# Editing a minibinder against DNA polymerase III subunit beta

An aspartate held between two binder arginines marks this site on the target, DNA polymerase III subunit beta from Desulfitobacterium. Beside its acidic loop lie an exposed strand and a helix studded with valines. Nothing here comes from a binding measurement: structures and outcomes alike are predictions.

Target sequence, possibly one domain of the protein: MKHEAAINEYKERLSHKLGDNLIVAKLFGSVARGTDTPESDIDILVLLEDVDERTRDEIVEATVDVNVEHDVVICPVVMTATEYKFPLFQETSFYQAIEREGIVL

Starting binder, 77 residues: SIEEKVERLIKLFKELGRAAKEYVKNKDEATKKKIYKLMKEMTKIVSSGLPNDEVFADLLKEYRKFFREVLKVLIKQ

A model of the two together, with the target as the first chain:
């Protein structure tokens, strides 16, 4: 599947660039549910300890590079652990979907 | 703010559209680099928004559609 190669490359680039700052990357959405088509976007939660301008730029660079190299559309959602654990966020349907169907990369 | 992100994305859509048209016409490296820079700026804004935000949702749909079209320009041939 075209998505598998792109996802593996993205995971490797994020791990290399971010090191210990990367808590977890989780696939979600149609690809995680197995309902995807070749035209589906690849939705990935990128959970970090801390986010600064350099970290965000590195994620953006990796995203665009993989998207171009593999002809896919990876759509990252970047959050800190603090944001992800915030009680009001954990009540959202977005959080619940990640916890229900998210796949650790 | 979300309003500032939307306004900036709309400006970037226009700039990217112009750069993509120029690249189809001339295929020069400076224009290609400009397209990459614009794509990176748009990705930065989009990655900071939650997918289920109603104000942002319609713009995200247009962003993903347009981004895919730009990829075809960069990769095709």
């Amino acid at each position: 599947m075209k998505h598998e190669a792109a996802i593996n490359e993205y995971k490797e680039r994020l791990s290399h660039k971010l090191g210990d700052n990367l808590i977890v990357a989780k696939l979600f959405g149609s690809v995680a549910r197995g309902t995807d088509t070749p035209e589906s976007d690849i939705d990935i939660l990128v959970l970090l300890e801390d986010v600064d301008e350099r970290t965000r730029d590195e994620i953006v660079e990796a995203t665009v590079d993989v998207n171009v190299e593999h002809d896919v559309v990876i759509c990252p959602v970047v959050m800190t652990a603090t944001e992800y654990k915030f009680p009001l966020f954990q009540e959202t349907s977005f959080y619940q979907a990640i916890e229900r169907e998210g796949i650790v990369l | 703010s979300i309003e500032e992100k939307v306004e900036r994305l709309i400006k970037l859509f226009k700039e990217l559209g112009r750069a993509a048209k120029e690249y189809v016409k001339n295929k020069d490296e400076a224009t290609k680099k400009k397209i990459y820079k614009l794509m990176k700026e748009m990705t930065k804004i989009v990655s900071s928004g939650l997918p289920n935000d109603e104000v942002f949702a319609d713009l995200l749909k247009e962003y993903r559609k347009f981004f895919r079209e730009v990829l075809k320009v960069l990769i095709k041939q």

Binder helix 2 lays Y36, M39, K40 and T43 along the target's V60, V64 and V68, while binder S47 makes a backbone hydrogen bond with target V78. From binder helix 3, R64 and R68 both pair with the aspartate, target D41. Each design is made from the running best and compared with it.

## 1. Y36F and K44H

What do Y36F and K44H do? Predicted affinity falls sharply. In the start, Y36 rests on target V64 and V68, and K44 forms a salt bridge with target D57. Phenylalanine drops a hydroxyl, and mostly neutral histidine would probably weaken the bridge, but the variant cannot be placed reliably, so its contacts are unknown.

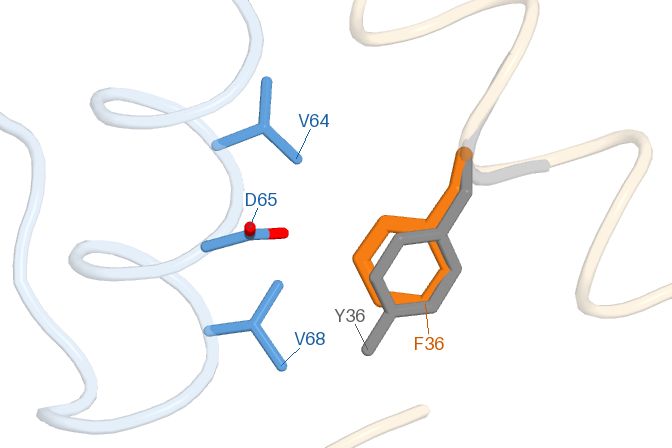
Y36F laid onto the earlier pose near target V64, D65 and V68, with the old side chain gray, the new one orange and target residues blue. Dashes in these pictures mark polar contacts in a single prediction; the text counts only contacts that most of the models share.

## 2. Y36R and I75F

How do Y36R and I75F fare? The design is a poorer predicted binder, with an uncertain placement. Arginine brings charge to the target valines that Y36 covers, and phenylalanine offers target D71, the neighbor of I75, no polar partner. Either could matter.

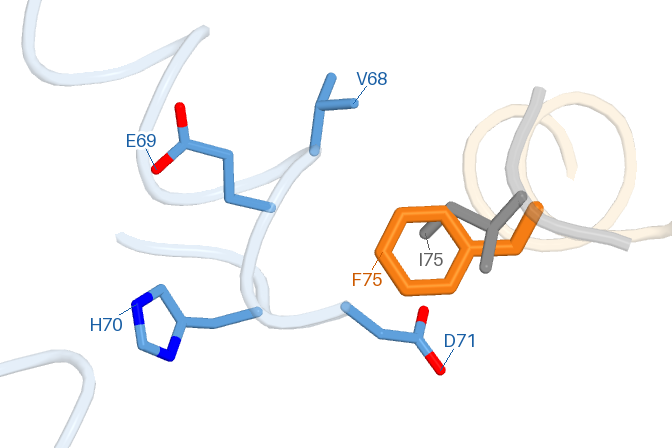
I75F beside target V68, E69, H70 and D71.

## 3. K40R and S47A

What follows from K40R with S47A? The modelled interaction gets much weaker, and no dependable complex emerges. K40 lies across target V60, E61 and V64, and S47 sits against target P76. Arginine keeps the charge and alanine can make the same backbone bond, so the old contacts do not explain the loss.

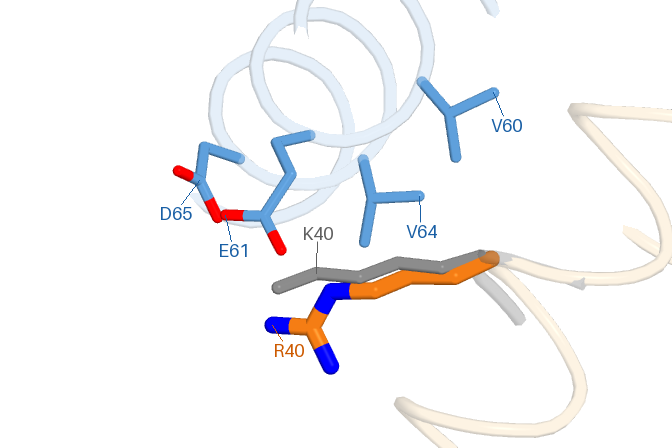
K40R among target V60, E61, V64 and D65.

## 4. S47W, R64L and F67Y

Where do S47W, R64L and F67Y lead? They are expected to reduce affinity greatly, and the binding position is unresolved. Leucine cannot reproduce the salt bridges from R64 to target D41 and D43, and tryptophan may crowd the target strand. The original F67 only grazes target N67.

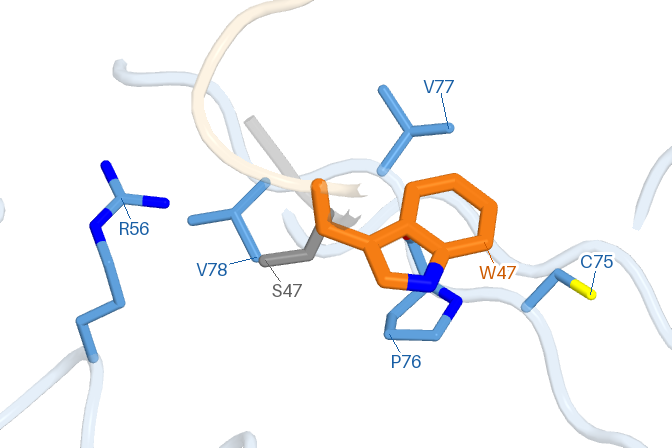
S47W overlaid on the earlier pose, with target R56, P76 and V78.

## 5. P51L, R64M and F67Y

What about P51L, R64M and F67Y? The design is far inferior by the score and has no trustworthy placement. It gives up the rigid proline touching target V77 and F94, along with the charge of R64. Both losses plausibly contribute.

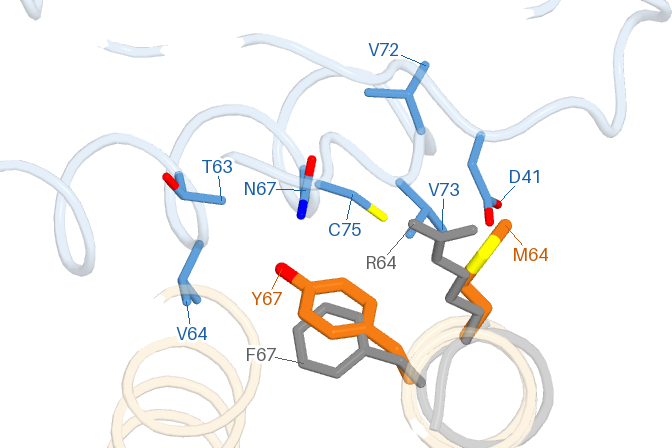
R64M and F67Y on the earlier pose, near target D41, N67 and C75.

## 6. N52H, R64Y and R68W

How does the site respond to N52H, R64Y and R68W? Predicted affinity falls steeply, and the new contacts are undetermined. N52 hardly reaches target T92, but both arginines pair with target D41, and R68 also hydrogen-bonds to the backbone of target E39. Aromatic replacements probably leave that acidic loop without countercharge.

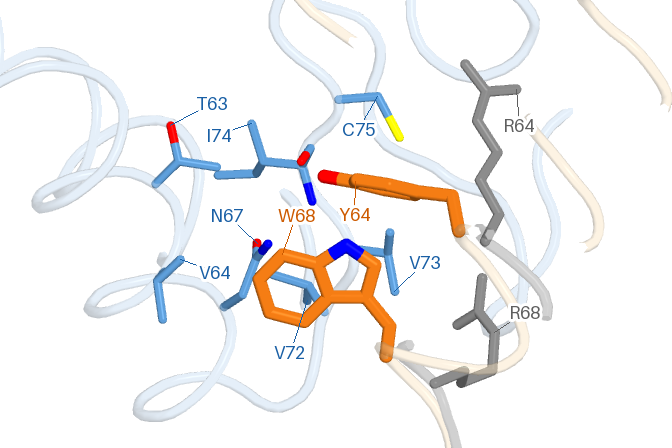
R68W and R64Y superposed on the earlier pose, with target N67, V73 and C75.

## 7. K40W and R68K

What comes of K40W and R68K? This is a much poorer predicted binder, lacking a settled position. Tryptophan puts bulk in place of the charge near target E61. Lysine stays positive but may not reproduce the forked hydrogen bonding of arginine at the acidic loop.

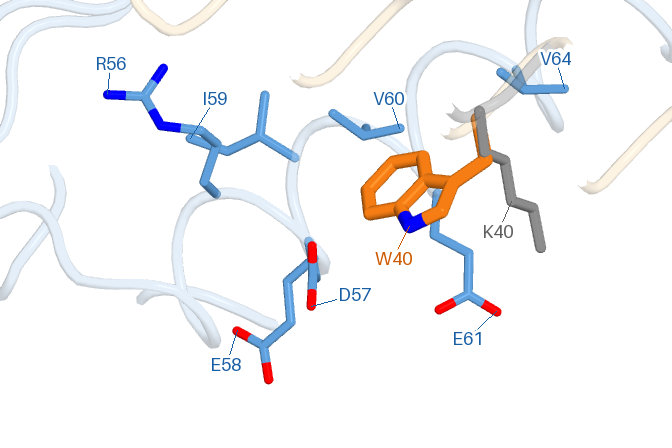
K40W on the earlier pose, near target D57, V60, E61 and V64.

## 8. K40G and L71F

Do K40G and L71F change the picture? The modelled interaction gets far weaker, with no reliable geometry. Glycine removes the side chain covering target V60 and V64 and may loosen the helix. Phenylalanine may fit poorly where L71 meets target V68.

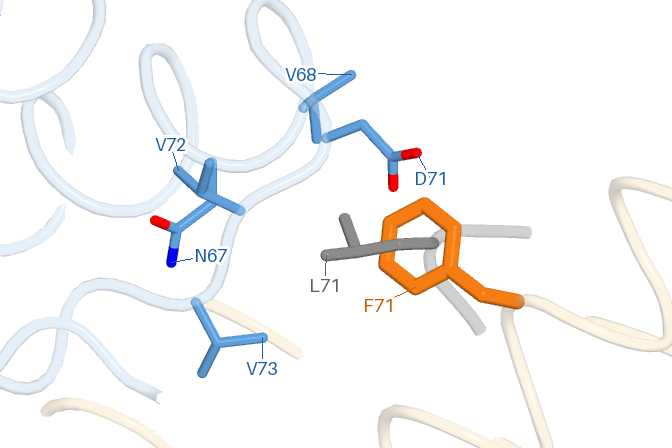
L71F overlaid on the earlier pose, with target N67, V68 and D71.

## 9. K44R and N52M

What happens with K44R and N52M? Predicted affinity rises, and both edits enter the running best. R44 keeps lysine's salt bridge to target D57 and its contact with target R56 and V60. M52 settles against target T92, which asparagine only brushes. Binder L50 also gains target M79, and binder F67 gains target N67 and V73. Broader packing may explain the gain, though neither edit is tested alone.

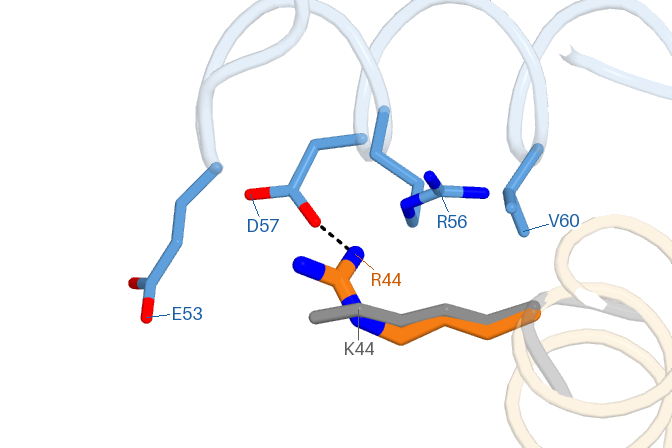
K44R with target E53, R56, D57 and V60.

## 10. R44F, S47I and Y63F

How do R44F, S47I and Y63F compare? The design is inferior by the score. F44 touches target E53, R56 and V60 but loses the D57 bridge. I47 spreads over target R56, I59, V60, P76 and V78, yet the backbone bond disappears, and binder M39, L50 and P51 each lose contact somewhere. Binder position 63 has no steady partner either way. The added packing apparently fails to repay these losses.

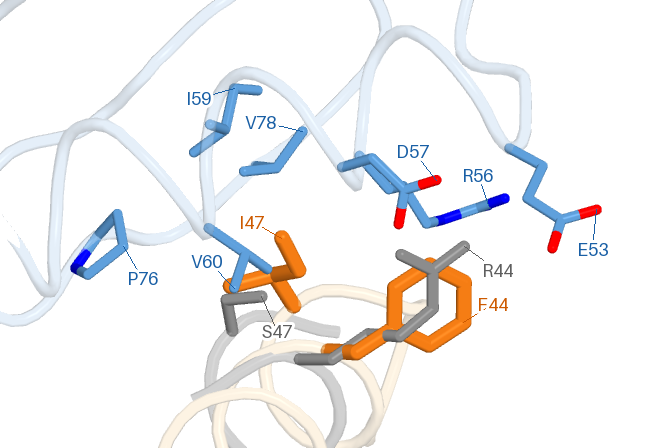
S47I and R44F with target R56, D57, V60, P76 and V78.

## 11. M39V, R68Y and L71M

What is the effect of M39V, R68Y and L71M? They are expected to reduce affinity severely, and no credible placement results. In the running best, R68 bridges to target E39 and D41 and bonds to the loop backbone, a network tyrosine is unlikely to replace. The other edits may disturb packing on target V64 and V68.

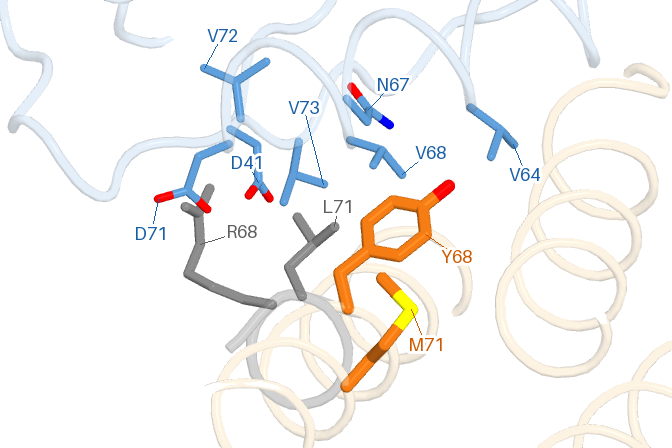
R68Y and L71M on the earlier pose, near target D41, V68 and V73.

## 12. P51A and R68M

What do P51A and R68M bring? The modelled interaction gets weaker. M68 still leans on target V73 but loses arginine's salt bridges and hydrogen bonds. A51 leaves target F94 and scarcely reaches V77. Binder T43 gains target P76 as binder L50 loses target M79. Lost polar bonds and thinner loop packing may share the blame.

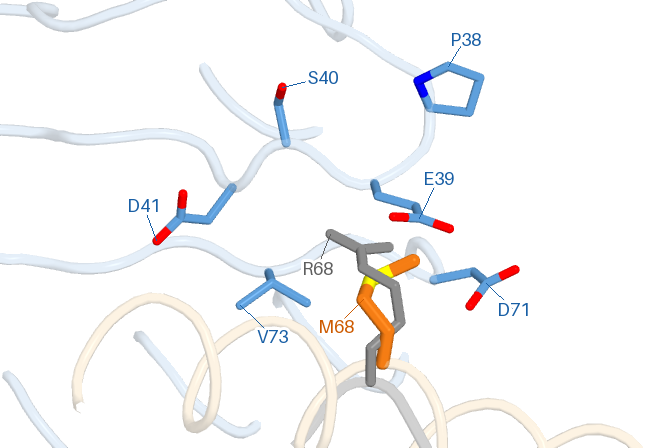
R68M beside target E39, S40, D41 and V73.

## 13. R44K, S47W and R64Y

How does the combination R44K, S47W and R64Y do? Predicted affinity falls a long way, leaving the placement in doubt. Lysine at 44 reaches target D57 in the start, so suspicion falls more on bulk against target P76 and the loss of R64's charge beside target D41 and D43.

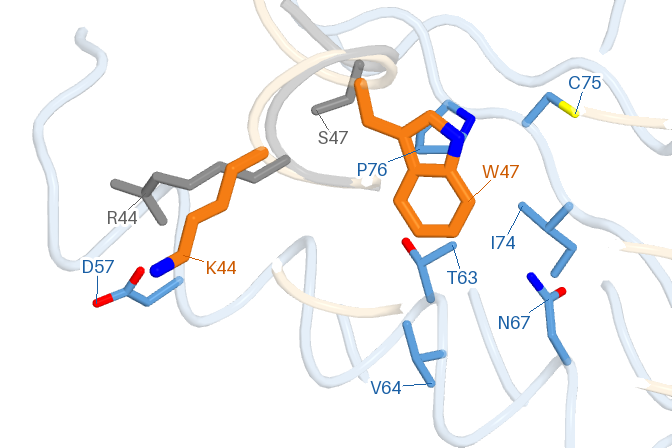
S47W and R44K superposed on the earlier pose, with target D57, C75 and P76.

## 14. K40R, Y63F and L71G

What results from K40R, Y63F and L71G? The design is a poorer predicted binder. R40 keeps lysine's packing but drops the running best's salt bridge to target E61, G71 nearly lets go of target V68, and F63 finds no lasting partner. Among other shifts, binder R64 loses its bridge to target D43, while binder R68 gains a bond to the backbone of target P38. Glycine in a helix is a plausible cause, but is not isolated.

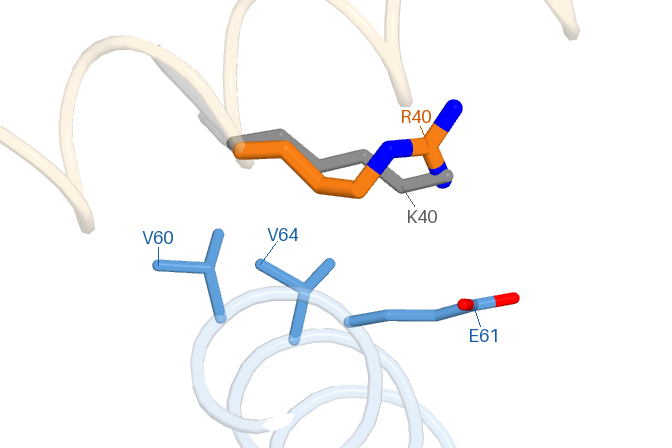
K40R against target V60, E61 and V64.

## 15. K40H and S47F

Where do K40H and S47F leave the design? It is far inferior by the score, and its contacts cannot be assigned. Histidine probably forfeits the bridge to target E61, and phenylalanine may push the binder backbone away from target V78.

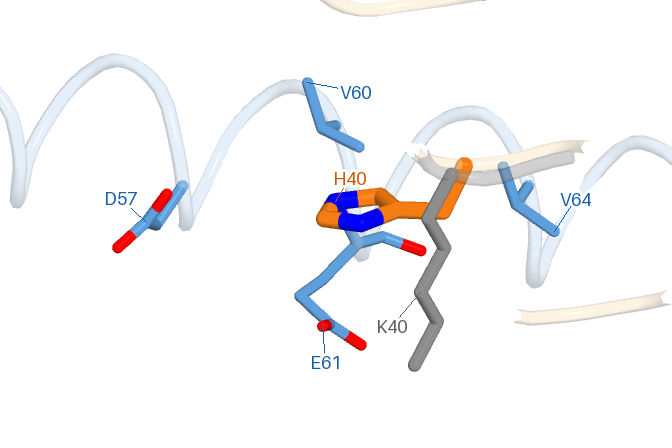
K40H on the earlier pose, near target D57, V60, E61 and V64.

## 16. F67M and I75R

What about F67M with I75R? The modelled interaction gets much stronger, and both edits join the running best. M67 keeps target V73 and releases N67, and binder L50 loses target M79. R75 touches target D71 as isoleucine does, but adds a salt bridge. A basic, hydrogen-bonding side chain likely suits this acidic patch, although methionine may contribute too.

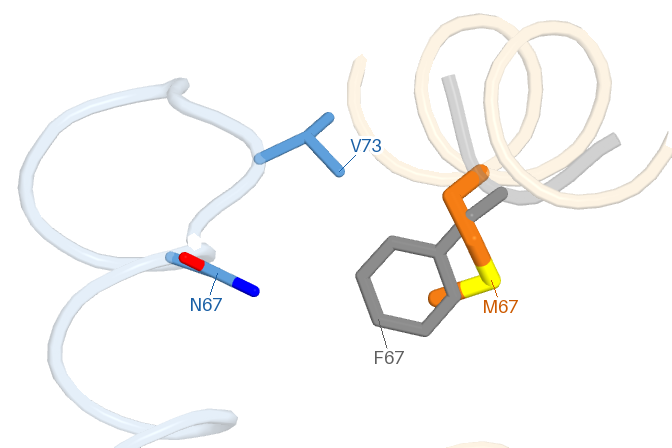
F67M with target N67 and V73.

## 17. K40R, L60M and L71V

How do K40R, L60M and L71V fare? They are expected to enhance affinity, and all are carried forward. Where leucine meets only target V68, V71 also meets N67 and D71. Binder K72 takes over the bridge to target D71, and binder R75 now bonds to the backbone of target V68, so the shorter valine may let helix 3 settle closer. R40 again lacks the bridge to target E61, binder M67 leaves target V73, and binder position 60 still makes no consistent contact.

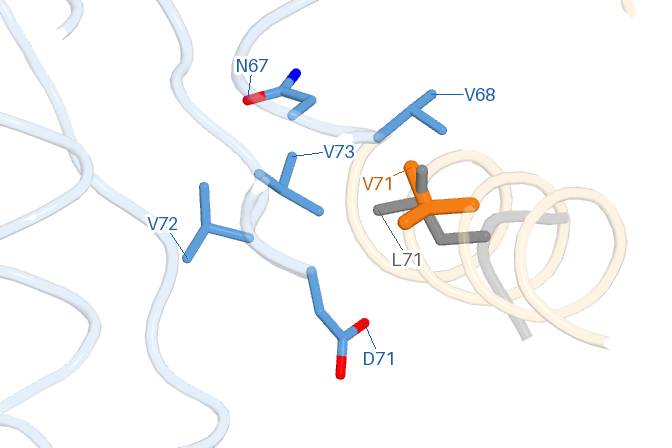
L71V among target N67, V68, D71 and V73.

## 18. M39R, S47N and L74M

What follows from M39R, S47N and L74M? Predicted affinity falls heavily, with no convincing complex. M39 and L74 cover target V64 and V68, respectively. Arginine may bury charge against valine, and asparagine may upset the close approach to the target strand.

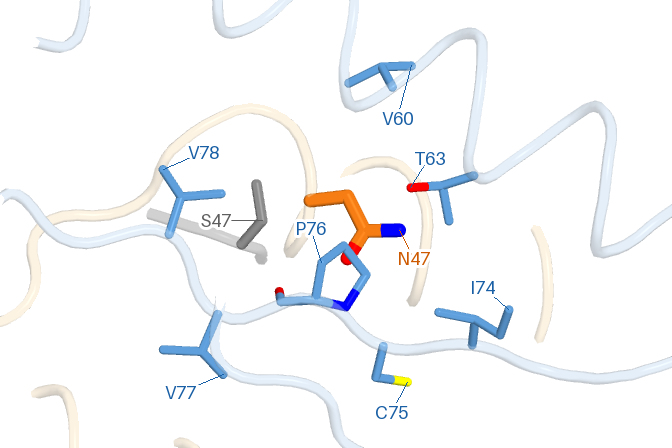
S47N near target V60, T63, P76 and V78.

## What this target wants

Design 17 is the overall best and a far better predicted binder than the start. It carries K40R, K44R, N52M, L60M, F67M, L71V and I75R.

Final sequence: SIEEKVERLIKLFKELGRAAKEYVKNKDEATKKKIYKLMREMTRIVSSGLPMDEVFADLMKEYRKFMREVVKVLRKQ

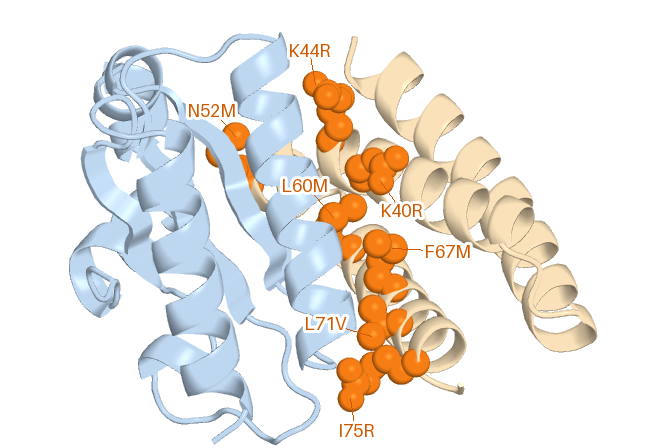
The final complex, with the target pale blue, the binder pale orange and side chains that differ from the start as orange spheres.

The predictions favor a nonpolar center bordered by positive charge, though grouped edits leave individual contributions uncertain. Binder Y36, M39, T43, V71, L74 and the long stem of R40 cover the target's valine-rich helix. In the binder loop, P51 touches target V77, and flexible, nonpolar M52 ends up against target V77, M79, F89 and F94.

Around that center, they favor arginines at binder positions 64 and 68 for target D41, D43 and the E39 backbone. Binder R44 pairs with target E53 and D57, K72 pairs with target D71, and R75 bonds to the backbone of target V68 and E69. Serine is favored at binder position 47, where the backbone meets target V78.

The predictions argue against replacing binder S47, R64 or R68, since every design that does so fares worse. More tentatively, they discourage charge at binder positions 36 and 39, rings at 40 and 44, loss of P51, and glycine in the contacting helices.